Biochemist: A lone tyrosine sits on a strand amid the helices and loops of this site on a type II toxin-antitoxin system RelE/ParE family toxin. The binder is an antibody Fv, numbered sequentially along each chain.

Target: MSVFKTKLFHDWQKKEDIPDKSLCSAIDEMSRGLIDANLGGGLVKKRIARPGAGKSSGFRTLLATNKNDKWFFVYGFAKNDRDNIENQEIQALKKLAAVLLGMDVIAINKLLADKELKEICKYEK

Starting design: VH: QVQLQESGPGLVAPSQSLSITCTVSGFSLLLYIVNWVRQPPGKGLEWLGMIYGDGDTYYNSALKSRLSISKDNSKSQVFLKMNSLHTDDTARYYCARRFLGGIDYWGQGTTLTVSS VL: DIVLTQSPASLSASVGETVTITCRASGNIGKSLAWYQQKQGKSPQLLVYSASSLADGVPSRFSGSGSGTQYSLKINSLQPEDFGSYYCQHMDDDSATFGGGTKLEIK

The predicted pose of the binder on its target:
């Protein structure tokens, strides 16, 4: 099972001080079917609780996944910053999900080398 | 760092064609949408079209018959072509990166003058 | 096609004042609206996306609001660096359009 995050997601994650452990726990839950919303086209939504805060102040993450061996964190936001994601944004993320899930290992490795993707959860599972 | 830089001919005669190259760095054209926008002197912004990471293109309906957007992912380049130029096409041409609901990075633009 | 009507076309205000610029859409755009600032001779810069979400690095004196067909950009406590032109933009999955712009002059 391979878990990735885009550079954009990584920069947001670091700004919000979210540890990779929280992302890896979310992957474990989703691999057991605990997904907050299936948006279609390989796009799923998962809530991540903010440490020491109530659920209403938590984070929302969006992932591209085949629900098997590939998981890509592509977008995240705090509930305090915006309430929801708009339909046209969902459509744009579905097109991105199709690109990411259609890549072979050579294409993935190129994005890793270019630092457009970062691999996580390799040693926690 | 995300950067976009436009390069074009500067001056073109009417009825000829425009070709502008947008060279990007700091992001992959597979993962982001690139937009083309122009601005005539002293006027507002006009959206020309966009290209998705998967290569799908969409155009301003009023200009669609004259526009073509393409890209070369391996060279990190996006291309704008416009046929049958008129003097009204005199403008500054921008390429810009879209993520979701906003255009978050813009090139400096390149000026095209259409004059005989 | 969606048409965006910005008002006013131009506006003069003093440093420290609060100003509001409006953008009306010809149809419901579902909060798919962004605001840009353009200073003389420079490229546009994103201020607000999705009607009310502030872009990174934008001062908190800027705020966007609205829904349906009516949207606003508010600038509290106007600063000298806020002088320039402001554009609203609607964006869909296959199209985009800009408002006509608002020129903000500081007295």
């Amino acid at each position: 099972m391979s878990v990735f995050k885009t550079k954009l997601f990584h920069d947001w994650q670091k700004k919000e001080d979210i540890p990779d452990k929280s992302l890896c726990s979310a992957i474990d839950e989703m691999s057991r079917g605990l997904i907050d919303a299936n948006l279609g086209g390989g796009l799923v939504k998962k809530r991540i609780a903010r440490p020491g805060a109530g659920k209403s102040s938590g984070f929302r993450t969006l992932l591209a996944t085949n629900k098997n061996d590939k998981w890509f964190f592509v977008y995240g936001f705090a509930k305090n910053d915006r309430d929801n994601i708009e339909n046209q944004e969902i459509q744009a993320l579905k097109k991105l999900a199709a690109v990411l899930l259609g890549m072979d290992v050579i294409a993935i490795n190129k994005l890793l080398a270019d630092k457009e993707l970062k691999e996580i959860c390799k040693y926690e599972k | 760092q995300v950067q976009l830089q436009e390069s074009g001919p500067g001056l073109v005669a009417p009825s000829q064609s425009l070709s502008i190259t947008c060279t990007v760095s700091g992001f992959s054209l597979l993962l982001y949408i690139v937009n083309w926008v122009r601005q005539p002197p002293g006027k507002g912004l006009e959206w020309l079209g966009m290209i998705y990471g998967d290569g799908d293109t969409y155009y301003n309906s009023a200009l669609k018959s004259r526009l073509s957007i393409s890209k070369d992912n391996s060279k990190s380049q996006v291309f704008l072509k416009m046929n049958s130029l008129h003097t009204d096409d005199t403008a500054r041409y921008y390429c810009a990166r879209r993520f979701l609901g906003g255009i978050d990075y813009w090139g400096q633009g390149t000026t095209l003058t259409v004059s005989s | 096609d969606i048409v965006l009507t910005q008002s006013p076309a131009s506006l003069s205000a003093s440093v420290g004042e609060t100003v509001t610029i409006t953008c009306r859409a010809s149809g419901n755009i579902g909060k798919s609206l962004a605001w840009y600032q353009q200073k003389q001779g420079k490229s546009p810069q994103l201020l607000v996306y999705s009607a009310s979400s502030l872009a990174d690095g934008v001062p908190s004196r800027f705020s966007g609001s609205g829904s349906g067909t009516q949207y606003s950009l508010k600038i509290n406590s106007l600063q000298p660096e806020d002088f320039g032109s402001y554009y609203c933009q609607h964006m869909d999955d296959d199209s985009a359009t800009f408002g006509g712009g608002t020129k903000l002059e500081i007295k």

Structural biologist: Every structure and outcome here is computed, and none is confirmed by experiment. Each variant is compared with the template, the best design so far.

Biochemist: Could light-chain K31R, S53K, D93S and A96S weaken the interaction?

Structural biologist: Unlikely; they are predicted to strengthen it, and become the template. Light-chain Ser53 only grazes the target's Asp81 and Arg82, whereas lysine lies against both and hydrogen-bonds to the Asp81 backbone. Light-chain Ser93 settles against target Gln91. Lysine's reach may help, but no swap earns the credit alone.

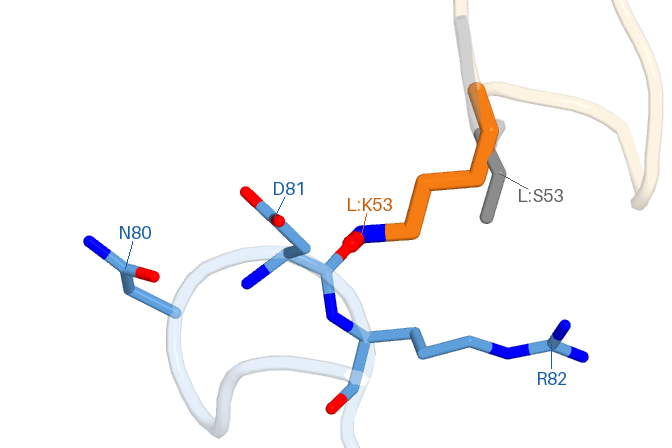
Light-chain S53K, old side chain gray and new orange, with target Asp81 and Arg82 in blue. Only one of the repeated predictions is pictured each time, with dashes for its possible hydrogen bonds; the text goes by what most predictions agree on, which may be fewer bonds.

Biochemist: What do heavy-chain D54E and G101R with light-chain K53H do to binding?

Structural biologist: Nothing notable; predicted binding holds steady, and the template stays. The glutamate preserves the salt bridge to target Lys95, the histidine keeps the hydrogen bond to target Asp81, and the arginine merely brushes target Tyr75.

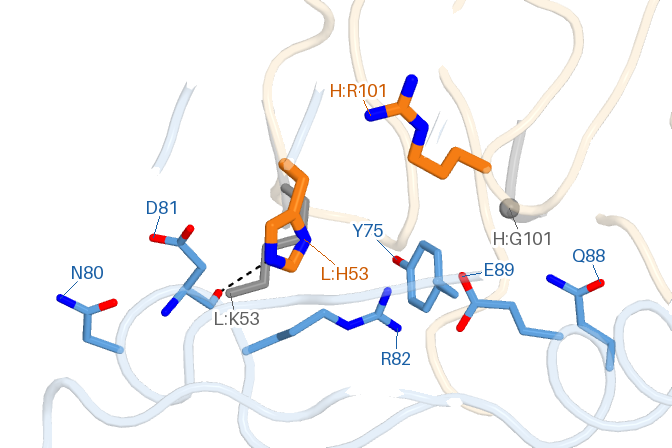
Light-chain K53H and heavy-chain G101R with target Tyr75, Asp81, Arg82 and Glu89.

Biochemist: Judge the variant with heavy-chain Y32E, Y58E and R98G plus light-chain R31K: does binding drop?

Structural biologist: Yes, it is predicted to drop sharply. Glycine cannot supply heavy-chain Arg98's hydrogen bond to target Gln88, and neither glutamate finds a lasting partner. Heavy-chain Asp54 also loses its salt bridge to target Lys95.

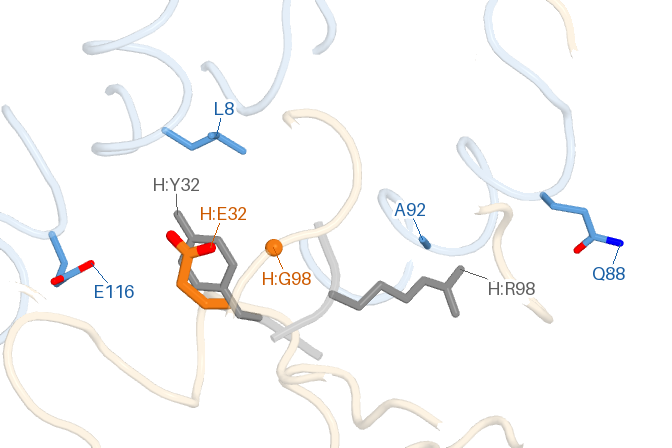
Heavy-chain Y32E and R98G with target Leu8, Gln88 and Glu116.

Biochemist: Could heavy-chain I33Y, D56W and G101S with light-chain K53E weaken the interaction?

Structural biologist: Yes, severe weakening is expected. No reliable placement emerges, so contacts cannot explain it. Chemically, tryptophan removes a charge paired with target Lys95, while the glutamate would bring like charge near target Asp81.

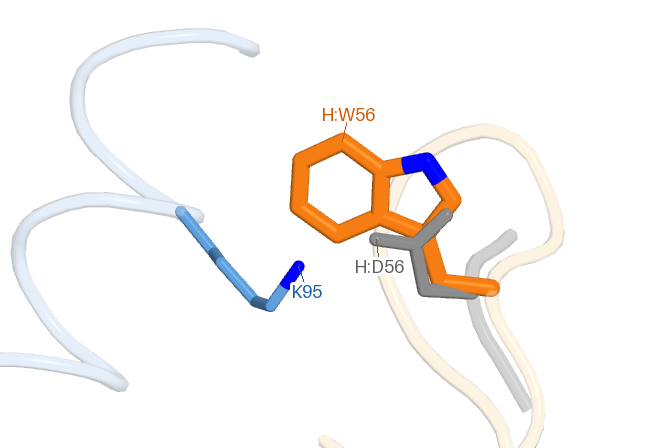
Heavy-chain D56W beside target Lys95, overlaid on the template's pose.

Biochemist: What happens with heavy-chain L30T and L31G plus light-chain D92G?

Structural biologist: Predicted binding weakens greatly, and the variant's position is uncertain. In the template, the leucines cover the target's Leu96, Val99, Leu100 and Leu111. Shrinking them plausibly leaves that hydrophobic patch exposed to water.

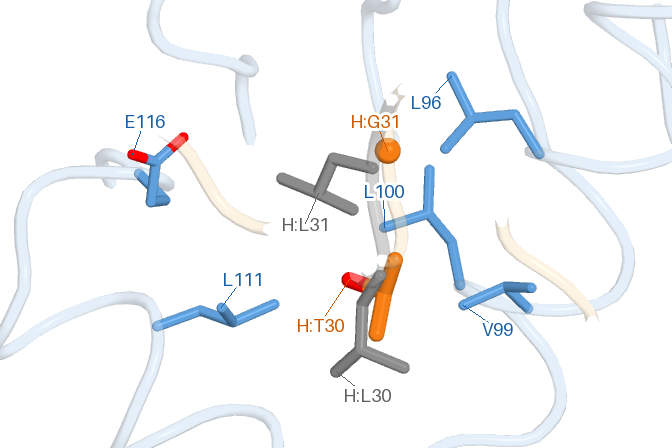
Heavy-chain L31G and L30T overlaid on the template's pose, with target Leu96, Val99, Leu100 and Leu111.

Biochemist: Take heavy-chain L31F, D54E, D56T and F99M: does binding drop?

Structural biologist: Yes, modelled binding drops. The new phenylalanine keeps leucine's contacts and extends to target Glu116 and Leu117, but the salt bridges to target Lys95 vanish. D54E retains its bridge in the earlier variant, so that loss seems to depend on the accompanying swaps.

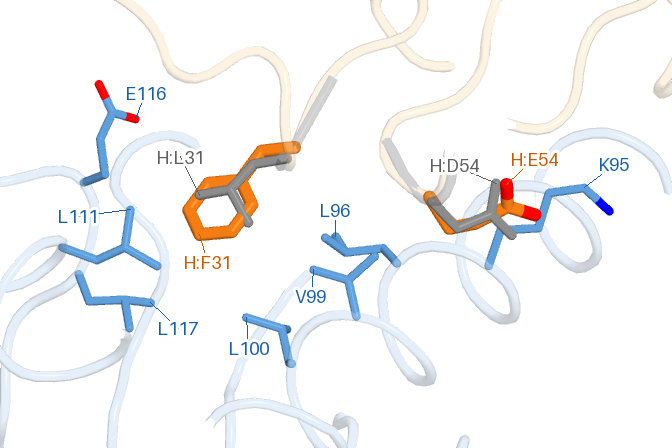
Heavy-chain L31F and D54E with target Lys95, Leu96, Leu100 and Leu117.

Biochemist: Could heavy-chain S28N, D56E and L100N loosen the complex?

Structural biologist: Yes, a large loss is predicted. The first two swaps preserve their polar contacts. Heavy-chain Leu100, however, nestles against target Tyr75, Glu89 and Leu93, and asparagine retains only the tyrosine. A polar amide probably suits this partly oily spot poorly.

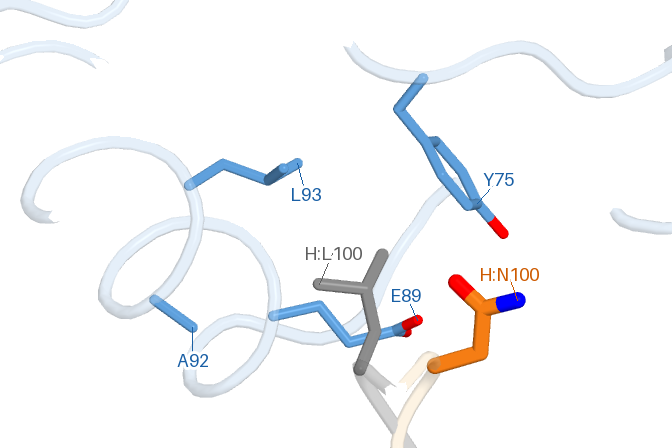
Heavy-chain L100N with target Tyr75, Glu89 and Leu93.

Biochemist: What do heavy-chain L31N, Y52D and G101R do?

Structural biologist: They weaken computed binding drastically, leaving no trustworthy arrangement to inspect. G101R appears in a neutral variant, so suspicion falls on the others. Asparagine would face the target's leucine patch, and aspartate removes a ring resting on target Ala92 and Lys95.

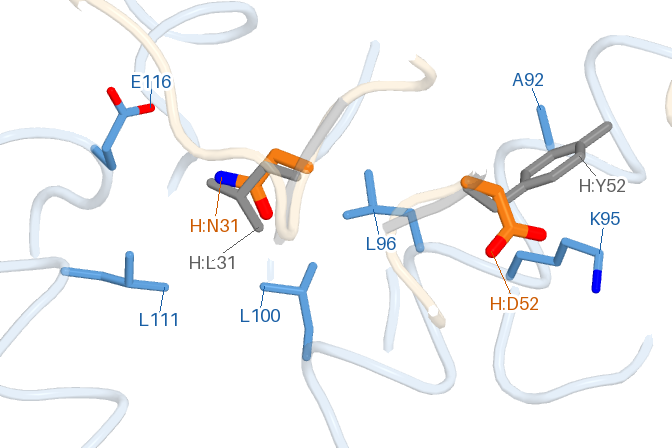
Heavy-chain L31N and Y52D overlaid on the template's pose, with target Ala92, Lys95, Leu96 and Leu100.

Biochemist: Judge heavy-chain G26D, Y52F and D54G: does binding fall?

Structural biologist: No, it holds steady in the prediction, and the template stays. Phenylalanine still covers target Ala92 and Lys95, suggesting the hydroxyl is dispensable. Heavy-chain Asp54's salt bridge goes, perhaps offset by a new hydrogen bond from heavy-chain Tyr58 to the same lysine.

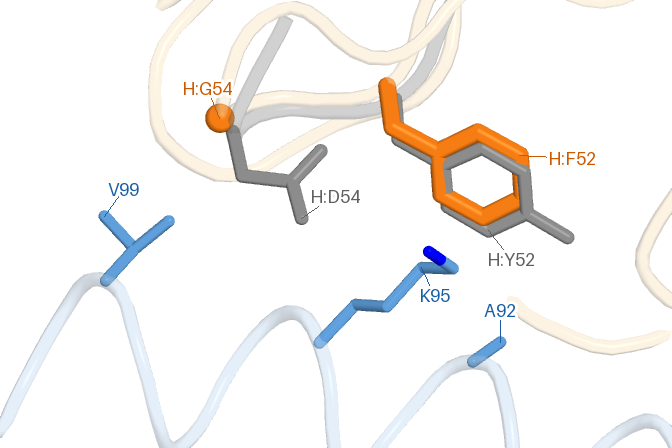
Heavy-chain Y52F and D54G with target Ala92, Lys95 and Val99.

Biochemist: Could heavy-chain F27N and S28L with light-chain S32K and K53E weaken binding?

Structural biologist: Yes, it is expected to weaken greatly. The replaced serines' hydrogen bonds to target Glu116 and Glu86 disappear, as does light-chain Lys53's to target Asp81, which glutamate may repel. Heavy-chain Arg98 also releases target Gln88. A new salt bridge from light-chain Arg31 to target Glu86 apparently cannot compensate.

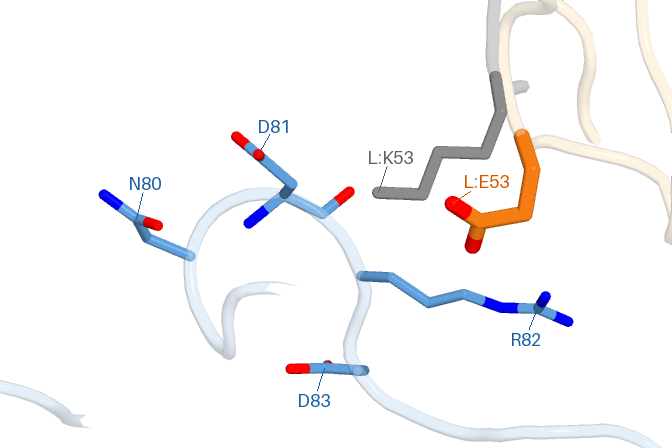
Light-chain K53E with target Asp81, Arg82 and Asp83.

Biochemist: What is the effect of heavy-chain S28F and I33V with light-chain G30N and D92L?

Structural biologist: Much weaker predicted binding. Phenylalanine spreads onto target Lys110, Leu111 and Asp114 but forfeits serine's backbone hydrogen bond with target Glu116. Heavy-chain Tyr52 also slips off target Ala92. These shifts do not clearly explain so large a loss.

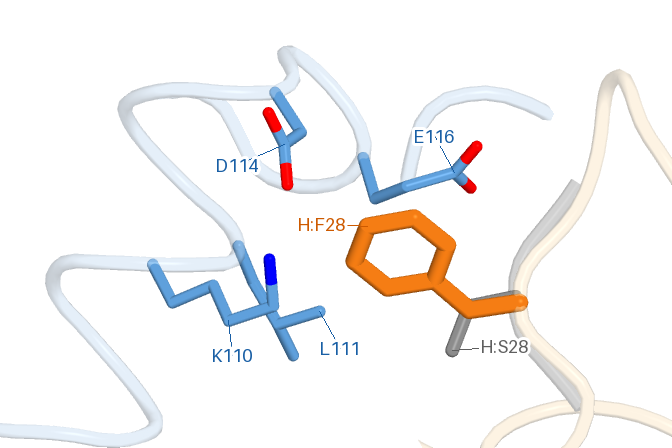
Heavy-chain S28F with target Lys110, Leu111, Asp114 and Glu116.

Biochemist: Consider heavy-chain Y52W, D56Y and R98L with light-chain S93L: does binding drop?

Structural biologist: Yes, steeply, by the prediction. Tryptophan keeps the old ring's contacts, but D56Y gives up a salt bridge to target Lys95, and R98L the hydrogen bond to target Gln88. Added hydrophobic bulk seems a poor substitute for those polar partners.

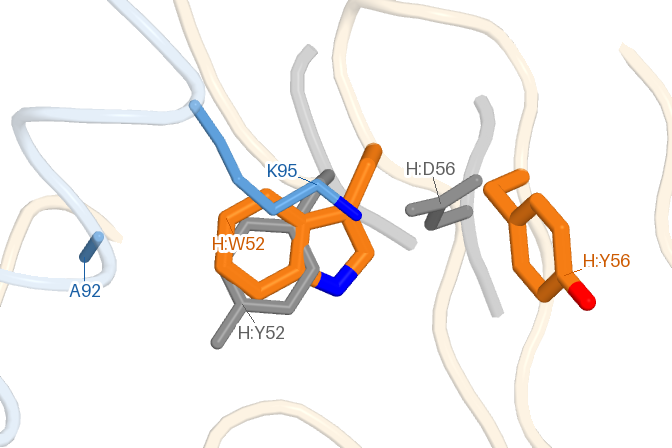
Heavy-chain Y52W and D56Y with target Ala92 and Lys95.

Biochemist: Could heavy-chain F99V and G101Y with light-chain M91P weaken the interaction?

Structural biologist: Unlikely; modelled binding strengthens, and this becomes the template. Phenylalanine only skims target Tyr75, whereas valine rests on target Leu8, as heavy-chain Tyr32 now does. The proline position gains a backbone hydrogen bond with target Gln88, perhaps because its ring restrains the loop. The new tyrosine makes little contact, though individual contributions remain unresolved.

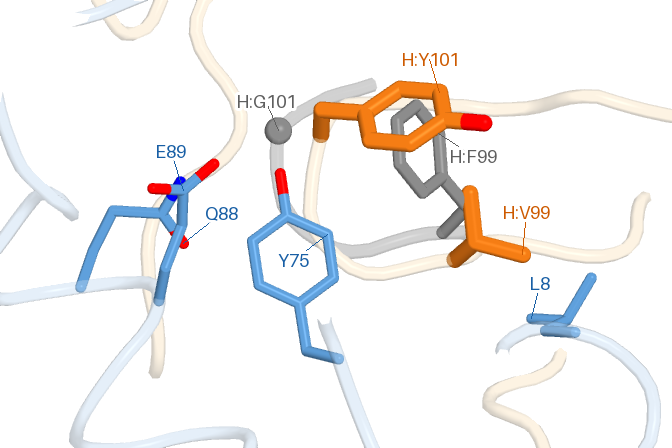
Heavy-chain F99V and G101Y with target Leu8, Tyr75, Gln88 and Glu89.

Biochemist: What do heavy-chain S28M, D56G, R97K and R98W do to binding?

Structural biologist: They are predicted to weaken it. Methionine keeps the backbone hydrogen bond with target Glu116 and adds packing nearby. However, heavy-chain Asp56's salt bridge to target Lys95 and heavy-chain Arg98's bond to target Gln88 disappear, along with the packing around target Leu8.

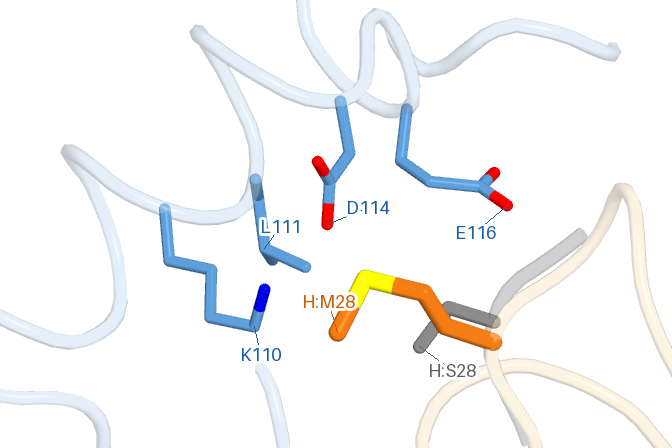
Heavy-chain S28M with target Lys110, Leu111, Asp114 and Glu116.

Biochemist: Judge heavy-chain L30R with light-chain G30T and D56N: does binding drop?

Structural biologist: Yes, computed binding plunges. Arginine leaves target Val99 for Met103, and neutral asparagine cannot maintain the salt bridge to target Lys15. Either change might outweigh threonine's new hydrogen bond to target Glu86.

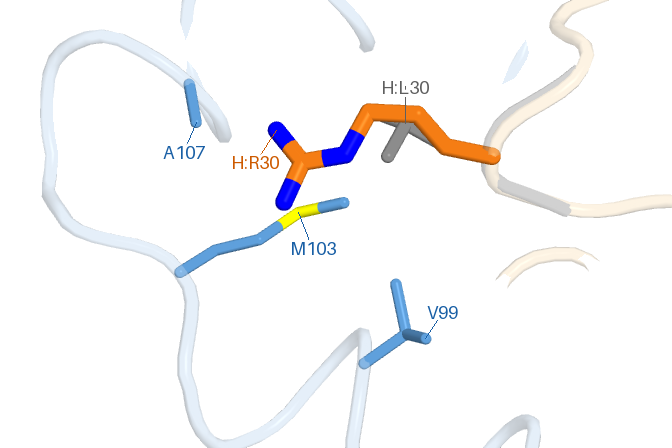
Heavy-chain L30R with target Val99 and Met103.

Biochemist: Which design is best overall?

Structural biologist: The one carrying heavy-chain F99V and G101Y with light-chain K31R, S53K, M91P, D93S and A96S. It is predicted to bind better than the start, with a confidently modelled interface.

Final design: VH: QVQLQESGPGLVAPSQSLSITCTVSGFSLLLYIVNWVRQPPGKGLEWLGMIYGDGDTYYNSALKSRLSISKDNSKSQVFLKMNSLHTDDTARYYCARRVLYGIDYWGQGTTLTVSS VL: DIVLTQSPASLSASVGETVTITCRASGNIGRSLAWYQQKQGKSPQLLVYSASKLADGVPSRFSGSGSGTQYSLKINSLQPEDFGSYYCQHPDSDSSTFGGGTKLEIK

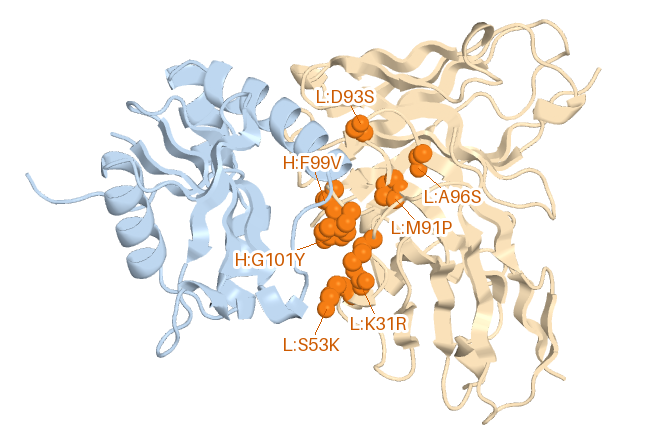
The final complex, target pale blue and binder pale orange, with side chains that differ from the start as orange spheres.

Biochemist: So what does this target want from a binder?

Structural biologist: The predictions favor hydrophobic packing bordered by polar partners, although grouped swaps make each preference an inference. On the heavy chain, that means leucines at 30 and 31 for the patch around target Val99 and Leu100, and leucine at 100 beside target Tyr75 and Leu93. An aromatic ring at heavy-chain 52 suits target Ala92, and valine at heavy-chain 99 suits target Leu8.

Among polar contacts, they favor heavy-chain Asp56 for target Lys95, light-chain Asp56 for target Lys15, and heavy-chain Ser28 for target Glu116. Heavy-chain Arg98 and the backbone of light-chain Pro91 engage target Gln88, while lysine or histidine at light-chain 53 reaches target Asp81.

They disfavor making those leucines small or polar, placing an acid at light-chain 53, and trading hydrogen bonds or salt bridges for bulk.